# Reading a Nanobody Interface on Ribosomal Protein bS16

The surface covered here is a mixed patch of the target, where strands, connecting loops and the ends of helices offer acidic, polar and a few greasy side chains. The target is small ribosomal subunit protein bS16 from Pseudomonadota, a component of the small subunit of the bacterial ribosome. The binder is a nanobody, a single antibody domain that reaches its target mainly through three loops, CDR1, CDR2 and CDR3. All structures and outcomes below are computed estimates, and only experiments could confirm them.

Target sequence: MAVKIRLARSGGRKKLPFYSVVAADSRMPRDGRFLEKLGYYNPTESFGAQRINLDAEAITKWLEKGAQPSETLQKIFIKEGIGSKKQIAKWTKSIEAKGAIAKAKKEAEEAKKAAEAAAEAAE

Starting binder sequence: QVQLQESGGGLVQAGGSLRLSCAASGSISSFYNLTWYRQAPGKQREWVATMGAAGTEYYASSVEGRFTLSRDNAKNTVYLQMNSLKPEDTAVYYCNLFYRSADYWGQGTQVTVSS

Folding the sequences together gives this model.
């Protein structure tokens, strides 16, 4: 059984966060049952609310069991210092590598469009 | 079950200082994220600062540089040192944590900053 730590949509928007942070079986639907609620995350500041609130103890226990956090939560866990030294280093490298690839792809697309525009204008 | 108790609020003149305490008790370790919120009359509750379980500190931009978090694990207490207080800091201050699938809130402590 592979366990993921991920965001799940919560109920209302008043005092409750927009997303829950959950431990879930990777085979379950995204909106399906989860194993444990580990916190909540509000990506907007509509109410001046904290963007994230976590049960650090429970999360640490799941990570020790091999649970895999989503990339969004990896970024958050790096900032919060949640996870082993090795886990944080691994997540940091993976995030940096993906960012470098995305930047190179965007630069290549912009260069192609500029070349196409220049060729068209020379006609 | 977890209980949170805020203390240290009061009346202070602008430019003054206060130190708030949030003591956690009950069935909880000292390894948790602890958050301070505040709510002024007629306004929505506003995030102020968060002390992460591993010691990372986060501050709202309105208080950064003036407010400082600290933690005493032996007393299971998080402190909010509030310096250079302004009238707009006037509010009821609450501490909050999320533990074992539940939110826990204190009762709040009033901070009033006179001009």
């Amino acid at each position: 059984m592979a366990v993921k730590i991920r965001l799940a949509r919560s109920g209302g928007r008043k005092k409750l966060p927009f997303y829950s942070v959950v431990a879930a079986d990777s085979r379950m639907p995204r909106d399906g049952r989860f194993l444990e609620k580990l916190g909540y995350y509000n990506p907007t500041e509509s109410f001046g609310a904290q963007r994230i609130n976590l049960d650090a103890e429970a999360i640490t226990k799941w990570l020790e069991k091999g649970a895999q956090p989503s990339e969004t939560l990896q970024k958050i866990f790096i900032k919060e210092g949640i996870g082993s030294k090795k886990q944080i280093a691994k997540w940091t490298k993976s995030i940096e590598a993906k960012g470098a690839i995305a930047k190179a792809k965007k630069e290549a697309e912009e260069a192609k469009k500029a070349a196409e525009a220049a060729a068209e204008a020379a006609e | 079950q977890v209980q949170l108790q805020e203390s240290g609020g009061g009346l202070v003149q602008a430019g003054g200082s206060l130190r708030l305490s949030c003591a956690a008790s009950g069935s909880i370790s000292s390894f948790y994220n602890l958050t301070w919120y505040r709510q002024a009359p007629g306004k929505q509750r506003e995030w102020v600062a968060t002390m992460g379980a591993a010691g990372t500190e986060y501050y709202a931009s309105s208080v950064e540089g003036r407010f400082t978090l600290s933690r005493d694990n032996a007393k299971n207490t998080v402190y909010l040192q509030m310096n250079s207080l302004k009238p707009e800091d006037t509010a009821v201050y609450y501490c909050n944590l999320f533990y074992r699938s539940a939110d826990y809130w204190g009762q709040g402590t009033q901070v009033t900053v006179s001009s």

Residues are numbered sequentially along each chain as shown. In the starting model, the binder's CDR1 and CDR2 lie near target residues A56, E57, K79 and E80. Its CDR3 runs along K37 to Y40 and N53 to D55, while framework residues Y37 and W47 meet the target loop around G48 to Q50. Each candidate is compared with the incumbent, the best design so far, and replaces it only if it is predicted to be better.

## D103L

What happens when the aspartate at position 103, late in CDR3, becomes leucine?

Prediction: binding is reduced, and the incumbent stays. In the incumbent, D103 hydrogen-bonds to the target's Y40 and rests against it. L103 keeps the packing but loses the hydrogen bond. A likely reason is that leucine's side chain is nonpolar and cannot replace that polar contact.

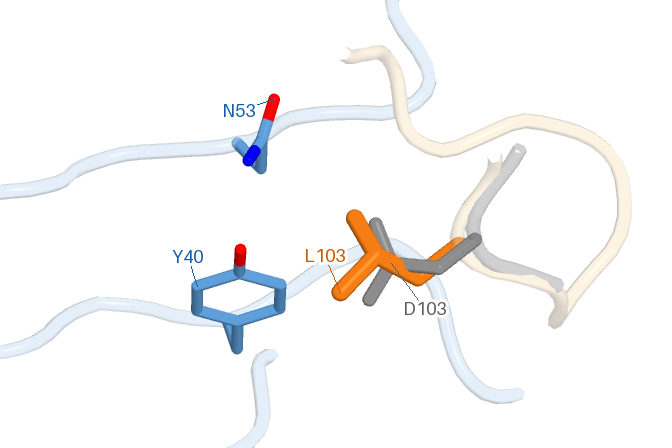
D103L beside target residues Y40 and N53, with the old side chain in gray, the new one in orange and the target's residues in blue. Only one of the repeated predictions is pictured each time, with dashes for its possible hydrogen bonds; the text counts only contacts that most of the models share.

## G52S

Does a small polar side chain help at position 52 in CDR2, where the incumbent has glycine?

Prediction: the modelled interface deteriorates, so G52 is kept. Both G52 and S52 only graze the target's E80, and no other contact changes. The contacts therefore do not explain the result.

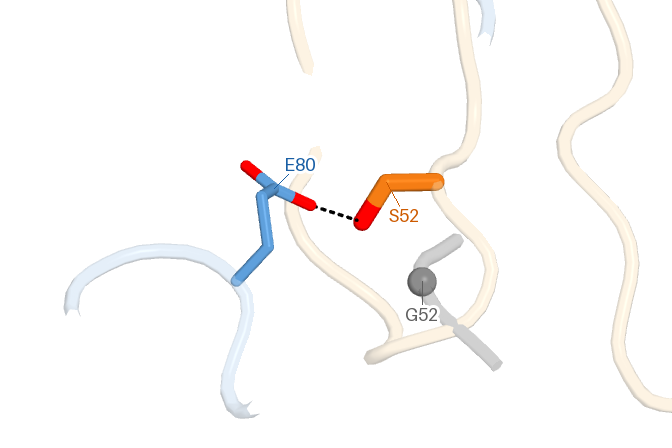
G52S beside target residue E80.

## T50W

Position 50 opens CDR2. What does exchanging its threonine for tryptophan do?

Prediction: binding is improved, and the candidate becomes the incumbent, carrying W50 forward. T50 has no lasting contact with the target, whereas W50 lies against E80. The binder's Y58 gives up its own packing on E80 in return. The gain plausibly reflects tryptophan's much larger surface, which lets position 50 take part in the interface.

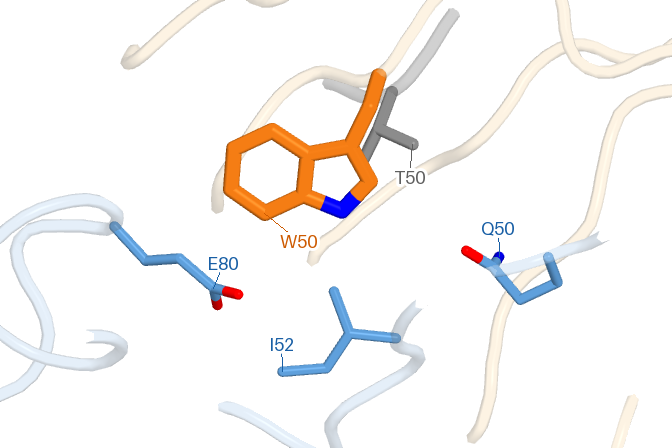
T50W beside target residues Q50, I52 and E80.

## A54D/N96T/Y99F

This candidate changes A54 in CDR2 along with N96 and Y99 in CDR3. How does the trio fare?

Prediction: the three substitutions together destabilize the complex strongly, and none is adopted. In the incumbent, A54 sits against the target's G81, N96 hydrogen-bonds to N53, and Y99 both hydrogen-bonds to E57 and packs there. The model does not place the new side chains reliably. Phenylalanine lacks tyrosine's hydroxyl, so losing the bond to E57 may contribute, but the shares of the three cannot be separated.

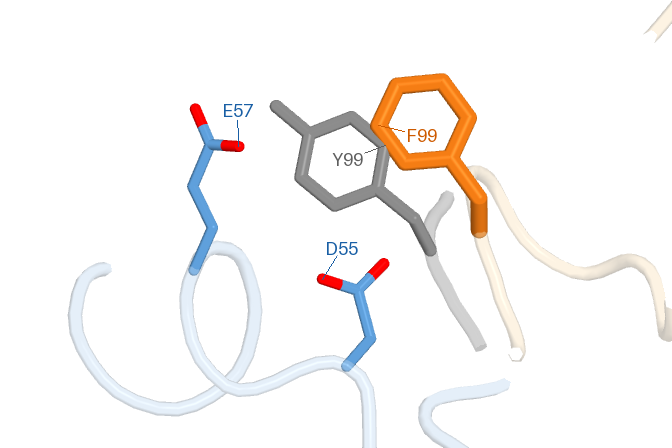
Y99F beside target residues D55 and E57.

## F31N/W50T/A53S

What if F31 in CDR1 becomes asparagine while, in CDR2, W50 returns to threonine and A53 becomes serine?

Prediction: binding is greatly reduced, and the incumbent stands. N31 still leans on the target's A56 and E57, as F31 does, and S53 makes only light contact with A56 and E80. T50 merely brushes I52, having lost tryptophan's packing on E80. Y58 regains a hydrogen bond and packing at E80, but D103 loses a hydrogen bond to N53. The smaller side chain at position 50 probably contributes, since T50W alone is favored, though the rest of the loss cannot be assigned.

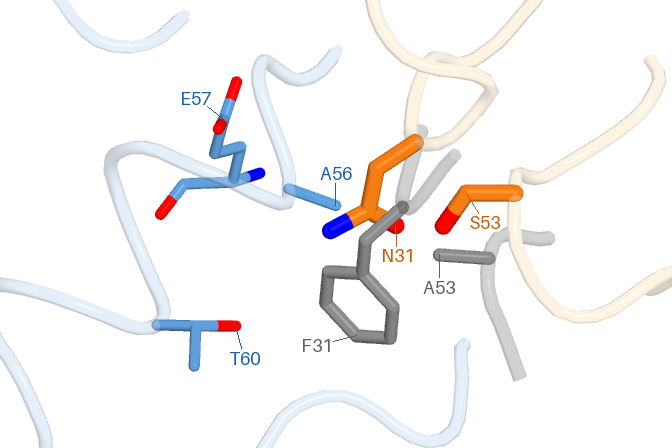
F31N and A53S beside target residues A56, E57 and T60.

## Y32F/N33L/Y58F

Here two CDR1 residues, Y32 and N33, and one CDR2 residue, Y58, all become less polar. What follows?

Prediction: the modelled interface deteriorates badly, and the substitutions are dropped. N33 hydrogen-bonds to the target's E80, while L33 instead packs against L54, A56 and E80. F58 still covers K79 as Y58 does, and F32 loses only a glancing contact with A56. Leucine's nonpolar side chain cannot keep the bond to E80, which may matter more than its added packing, but the combination isolates no single cause.

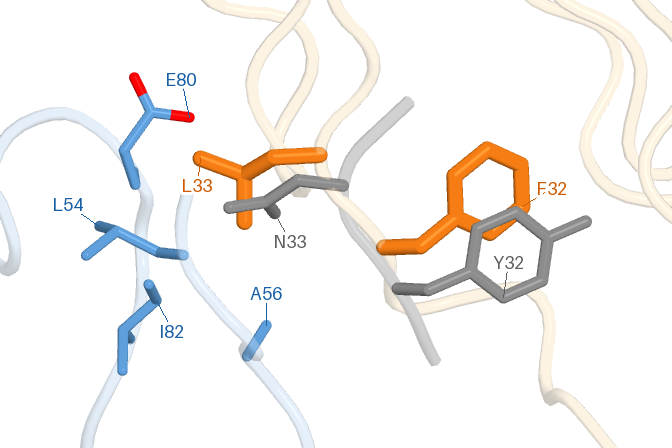
N33L and Y32F beside target residues L54, A56, E80 and I82.

## D103E

Glutamate keeps aspartate's charge on a longer side chain. Is it a suitable stand-in at position 103 in CDR3?

Prediction: this single substitution destabilizes the complex strongly, so D103 remains. The incumbent's D103 hydrogen-bonds to both Y40 and N53 of the target and packs on Y40. The position of E103 is too uncertain to read its contacts. Since the charge is unchanged, the extra length is a reasonable suspect.

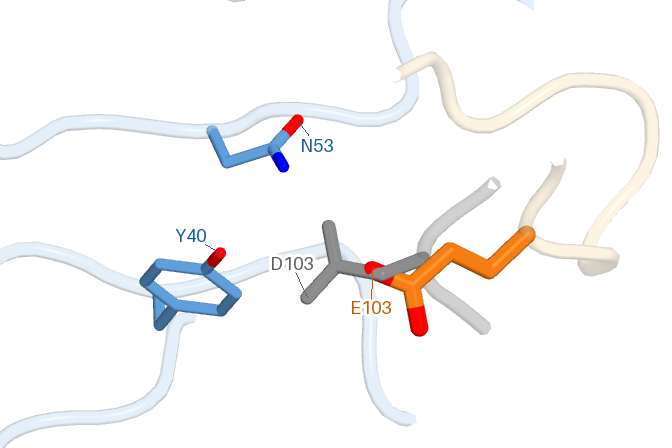
D103E beside target residues Y40 and N53.

## F31R/Y58F/Y99H

One substitution falls in each loop: F31 in CDR1, Y58 in CDR2 and Y99 in CDR3. What do they do together?

Prediction: binding is reduced by a wide margin, and the incumbent is unchanged. Its F31 packs on the target's A56 and E57, Y58 covers K79, and Y99 hydrogen-bonds to E57 while packing on it. None of the three replacements has a dependable modelled position. An arginine near acidic E57 might look attractive on charge alone, so the result has no simple explanation here.

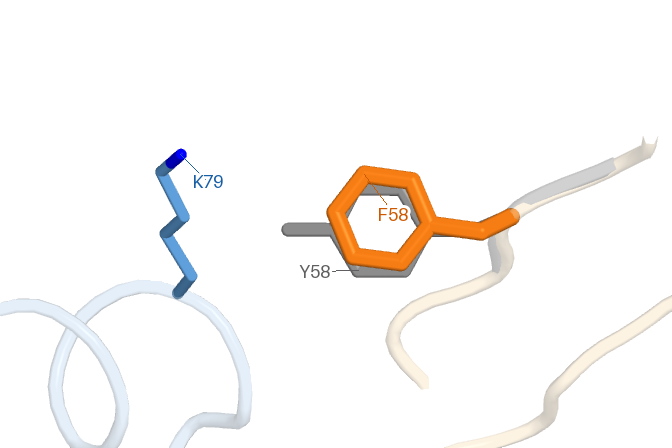
Y58F beside target residue K79, with the variant laid onto the earlier design's pose.

## I28V/Y58R/F98L

This candidate trims I28 in CDR1 and F98 in CDR3, and puts arginine in place of Y58 in CDR2. Where does that lead?

Prediction: the modelled interface improves, and all three substitutions join W50 in the new incumbent. R58 forms a salt bridge with the target's E80 and packs on I52, despite lying near like-charged K79. L98 gives up F98's contacts with K37, L38, G39 and Y40 but keeps those with N53, L54 and D55. V28, like I28, has no lasting contact.

Elsewhere, T35 and Y37 gain hydrogen bonds to N53, and W47 packs on Q50. F31 loses its packing on A56, N33 its hydrogen bond to E80, and A54 its contact with G81. The opposite charges of R58 and E80 offer a plausible benefit, but the gain belongs to the set.

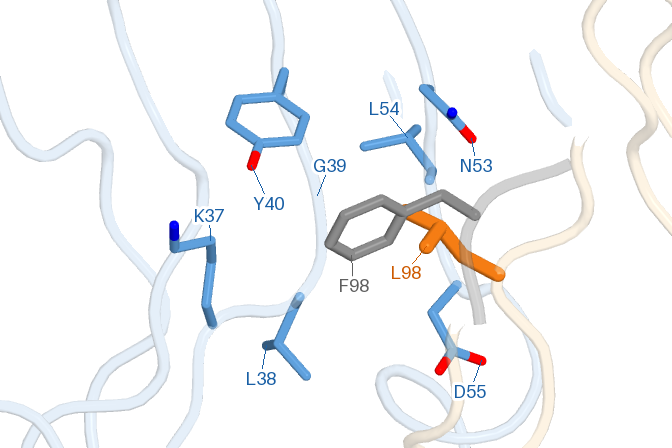
F98L beside target residues K37, L38, G39, Y40, N53, L54 and D55.

## S101E

What does a longer, acidic side chain do at position 101 in CDR3?

Prediction: binding is sharply reduced, and S101 is retained. S101 hydrogen-bonds to the target's E36 through its side chain and to D55 through its backbone. E101 has no trustworthy placement. Bringing a negative charge close to two acidic residues probably causes repulsion.

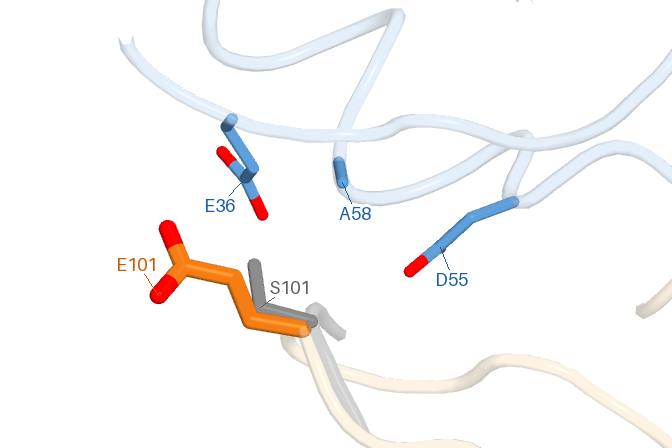
S101E beside target residues E36, D55 and A58, with the variant laid onto the earlier design's pose.

## W50T/E57T/R100G

Two CDR2 residues, W50 and the binder's own E57, change along with R100 in CDR3. What is the effect?

Prediction: the trio is expected to destabilize the complex strongly, and the incumbent holds. W50 now packs on the target's I52, N53, L54 and E80 and hydrogen-bonds to E80. R100 makes a backbone hydrogen bond to D55 and packs on the target's E57, while the binder's E57 has no lasting contact. The new side chains cannot be placed with confidence. Losing the bulk of tryptophan and arginine probably costs contact, but the shares remain unknown.

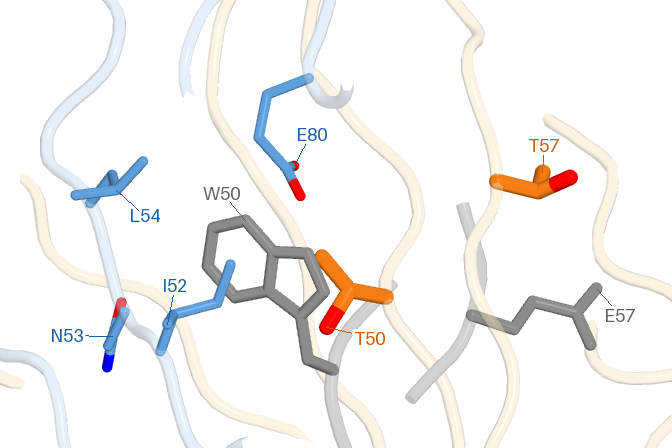
W50T and E57T beside target residues I52, N53, L54 and E80.

## W50H

Histidine is also aromatic, but smaller than tryptophan. Can it serve at position 50 in CDR2?

Prediction: the modelled interface deteriorates markedly, and W50 stays. H50 preserves the hydrogen bond to the target's E80 but loses the packing on I52, N53, L54 and E80. F31 gains packing on A56 and E57, and A54 on G81, while W47 leaves Q50. Histidine's smaller surface likely explains the lost packing, which the gains do not appear to offset.

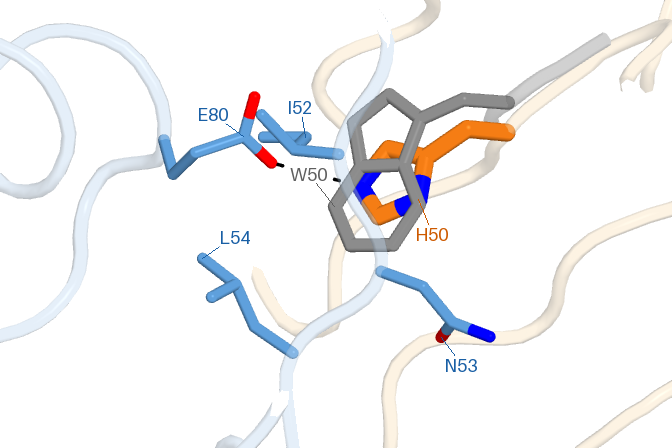
W50H beside target residues I52, N53, L54 and E80.

## N33Y/W50L/T56W

How does the complex respond when N33 in CDR1 becomes tyrosine, and W50 and T56 in CDR2 become leucine and tryptophan?

Prediction: binding is heavily reduced, and nothing is carried forward. In the incumbent, N33's side chain hydrogen-bonds to the backbone of the target's L54. W50 packs on I52, N53, L54 and E80 and hydrogen-bonds to E80, and T56 packs on K79 and E80 with a further hydrogen bond to E80. The replacements have no reliable positions. Leucine cannot supply W50's hydrogen bond, a possible part of the loss, but the three effects are entangled.

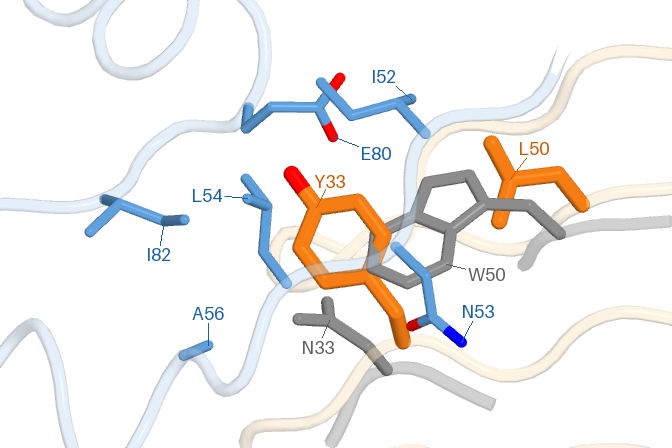
N33Y and W50L beside target residues I52, N53, L54, A56, E80 and I82.

## R58Q/L98I/Y99L

What if R58 in CDR2 becomes neutral glutamine while, in CDR3, L98 becomes isoleucine and Y99 becomes leucine?

Prediction: the candidate is much less favorable for binding than the incumbent, which stays. Q58 hydrogen-bonds to the target's E80 but loses R58's salt bridge and its packing on I52. I98 gains Y40 and loses L54, keeping N53 and D55, and L99 still packs on E57. R100 exchanges its packing on E57 for a salt bridge there. Glutamine's lack of charge may weaken the hold on E80, though the other two substitutions could also contribute.

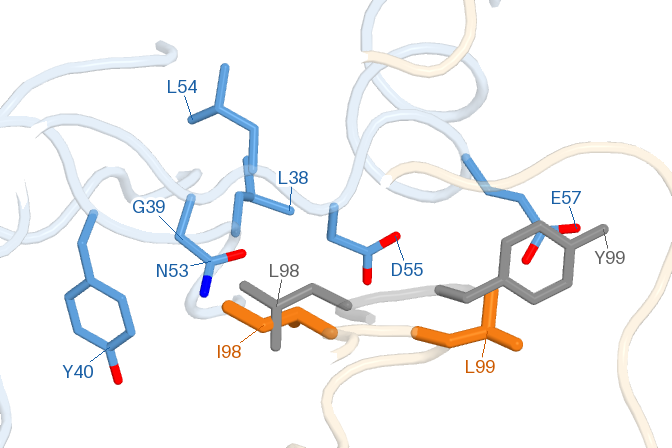
L98I and Y99L beside target residues L38, G39, Y40, N53, L54, D55 and E57.

## N33Y/T35N/Y99F

CDR1 changes at N33 and T35, and CDR3 at Y99. What does this combination do?

Prediction: the complex is strongly destabilized, and the incumbent keeps all three residues. N33 hydrogen-bonds to the backbone of the target's L54, T35 hydrogen-bonds to N53, and Y99 packs on E57. No replacement settles into a dependable position. Tyrosine is much larger than asparagine and may crowd position 33, but this set cannot test that separately.

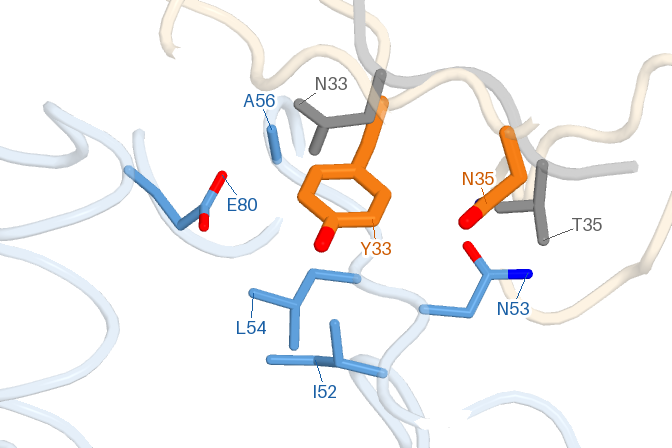
N33Y and T35N beside target residues I52, N53, L54, A56 and E80.

## W50T

What does the return to threonine at position 50 in CDR2 do by itself, with the rest of the incumbent intact?

Prediction: binding is greatly reduced, and W50 remains. It packs on the target's I52, N53, L54 and E80 and hydrogen-bonds to E80. T50's contacts cannot be read reliably. Threonine is far smaller and not aromatic, so it probably cannot cover the same surface. Here the loss belongs to position 50 alone.

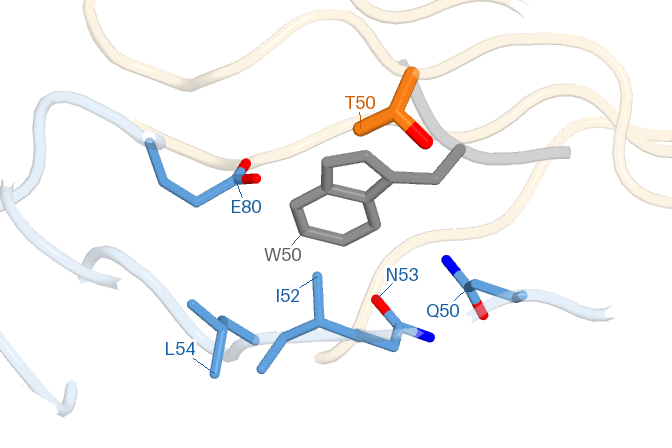
W50T beside target residues Q50, I52, N53, L54 and E80.

## L34M

One greasy side chain replaces another at position 34 in CDR1. Does the complex notice?

Prediction: binding is essentially unchanged, and the incumbent keeps L34. Neither L34 nor M34 has a lasting contact with the target. T35 gains packing on N53, and R100 gains a salt bridge with the target's E57, yet these shifts bring no clear predicted benefit. The similar nonpolar character of leucine and methionine fits the neutral result.

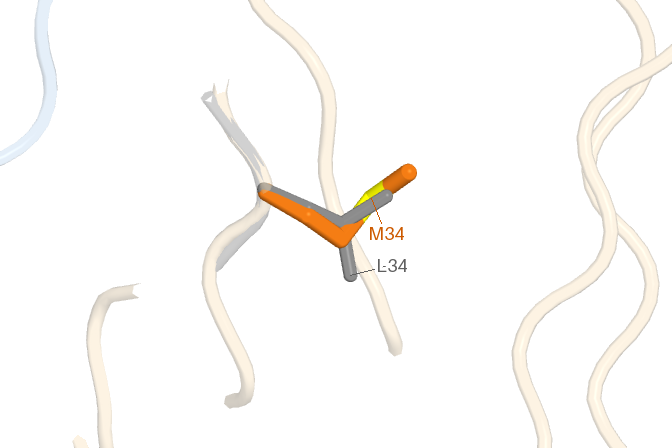
L34M, with no target residue close enough to be drawn.

## The best design and what this target wants

The last incumbent is the overall best. It carries T50W, I28V, Y58R and F98L, and its predicted binding is far better than that of the starting design, although its modelled interface is only moderately certain.

Final binder sequence: QVQLQESGGGLVQAGGSLRLSCAASGSVSSFYNLTWYRQAPGKQREWVAWMGAAGTERYASSVEGRFTLSRDNAKNTVYLQMNSLKPEDTAVYYCNLLYRSADYWGQGTQVTVSS

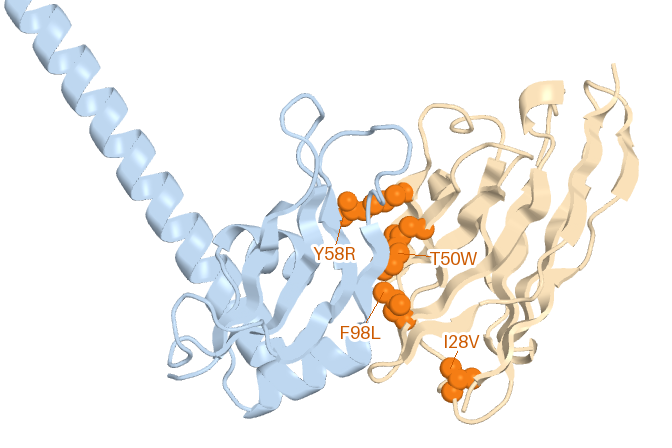
The whole final complex, with the target in pale blue, the binder in pale orange and the side chains that differ from the start as orange spheres.

The clearest lesson concerns position 50. The predictions favor a large aromatic side chain that covers the target's I52, N53, L54 and E80 and also hydrogen-bonds to E80. Tryptophan does this, while threonine and histidine each fare much worse alone.

The predictions also favor aspartate at position 103, near Y40 and N53: both nonpolar leucine and longer glutamate are worse. At position 101, close to E36 and D55, they favor small, polar serine over acidic glutamate. Glycine is preferred to serine at position 52, for reasons the contacts do not show, and position 34 accepts leucine or methionine equally.

Other lessons are less certain because substitutions came together. A positive side chain at position 58 suits acidic E80, and leucine at position 98 suits the N53 to D55 stretch, but both arrived in one favored set. Asparagine at 33, threonine at 35 and tyrosine at 99 look worth keeping, since every set that replaces them does worse, yet none was tested alone.

Overall, the predictions favor broad aromatic cover at position 50, compact polar groups at 101 and 103, and positive charge facing E80. They advise against shrinking W50, lengthening D103 or adding negative charge beside E36 and D55.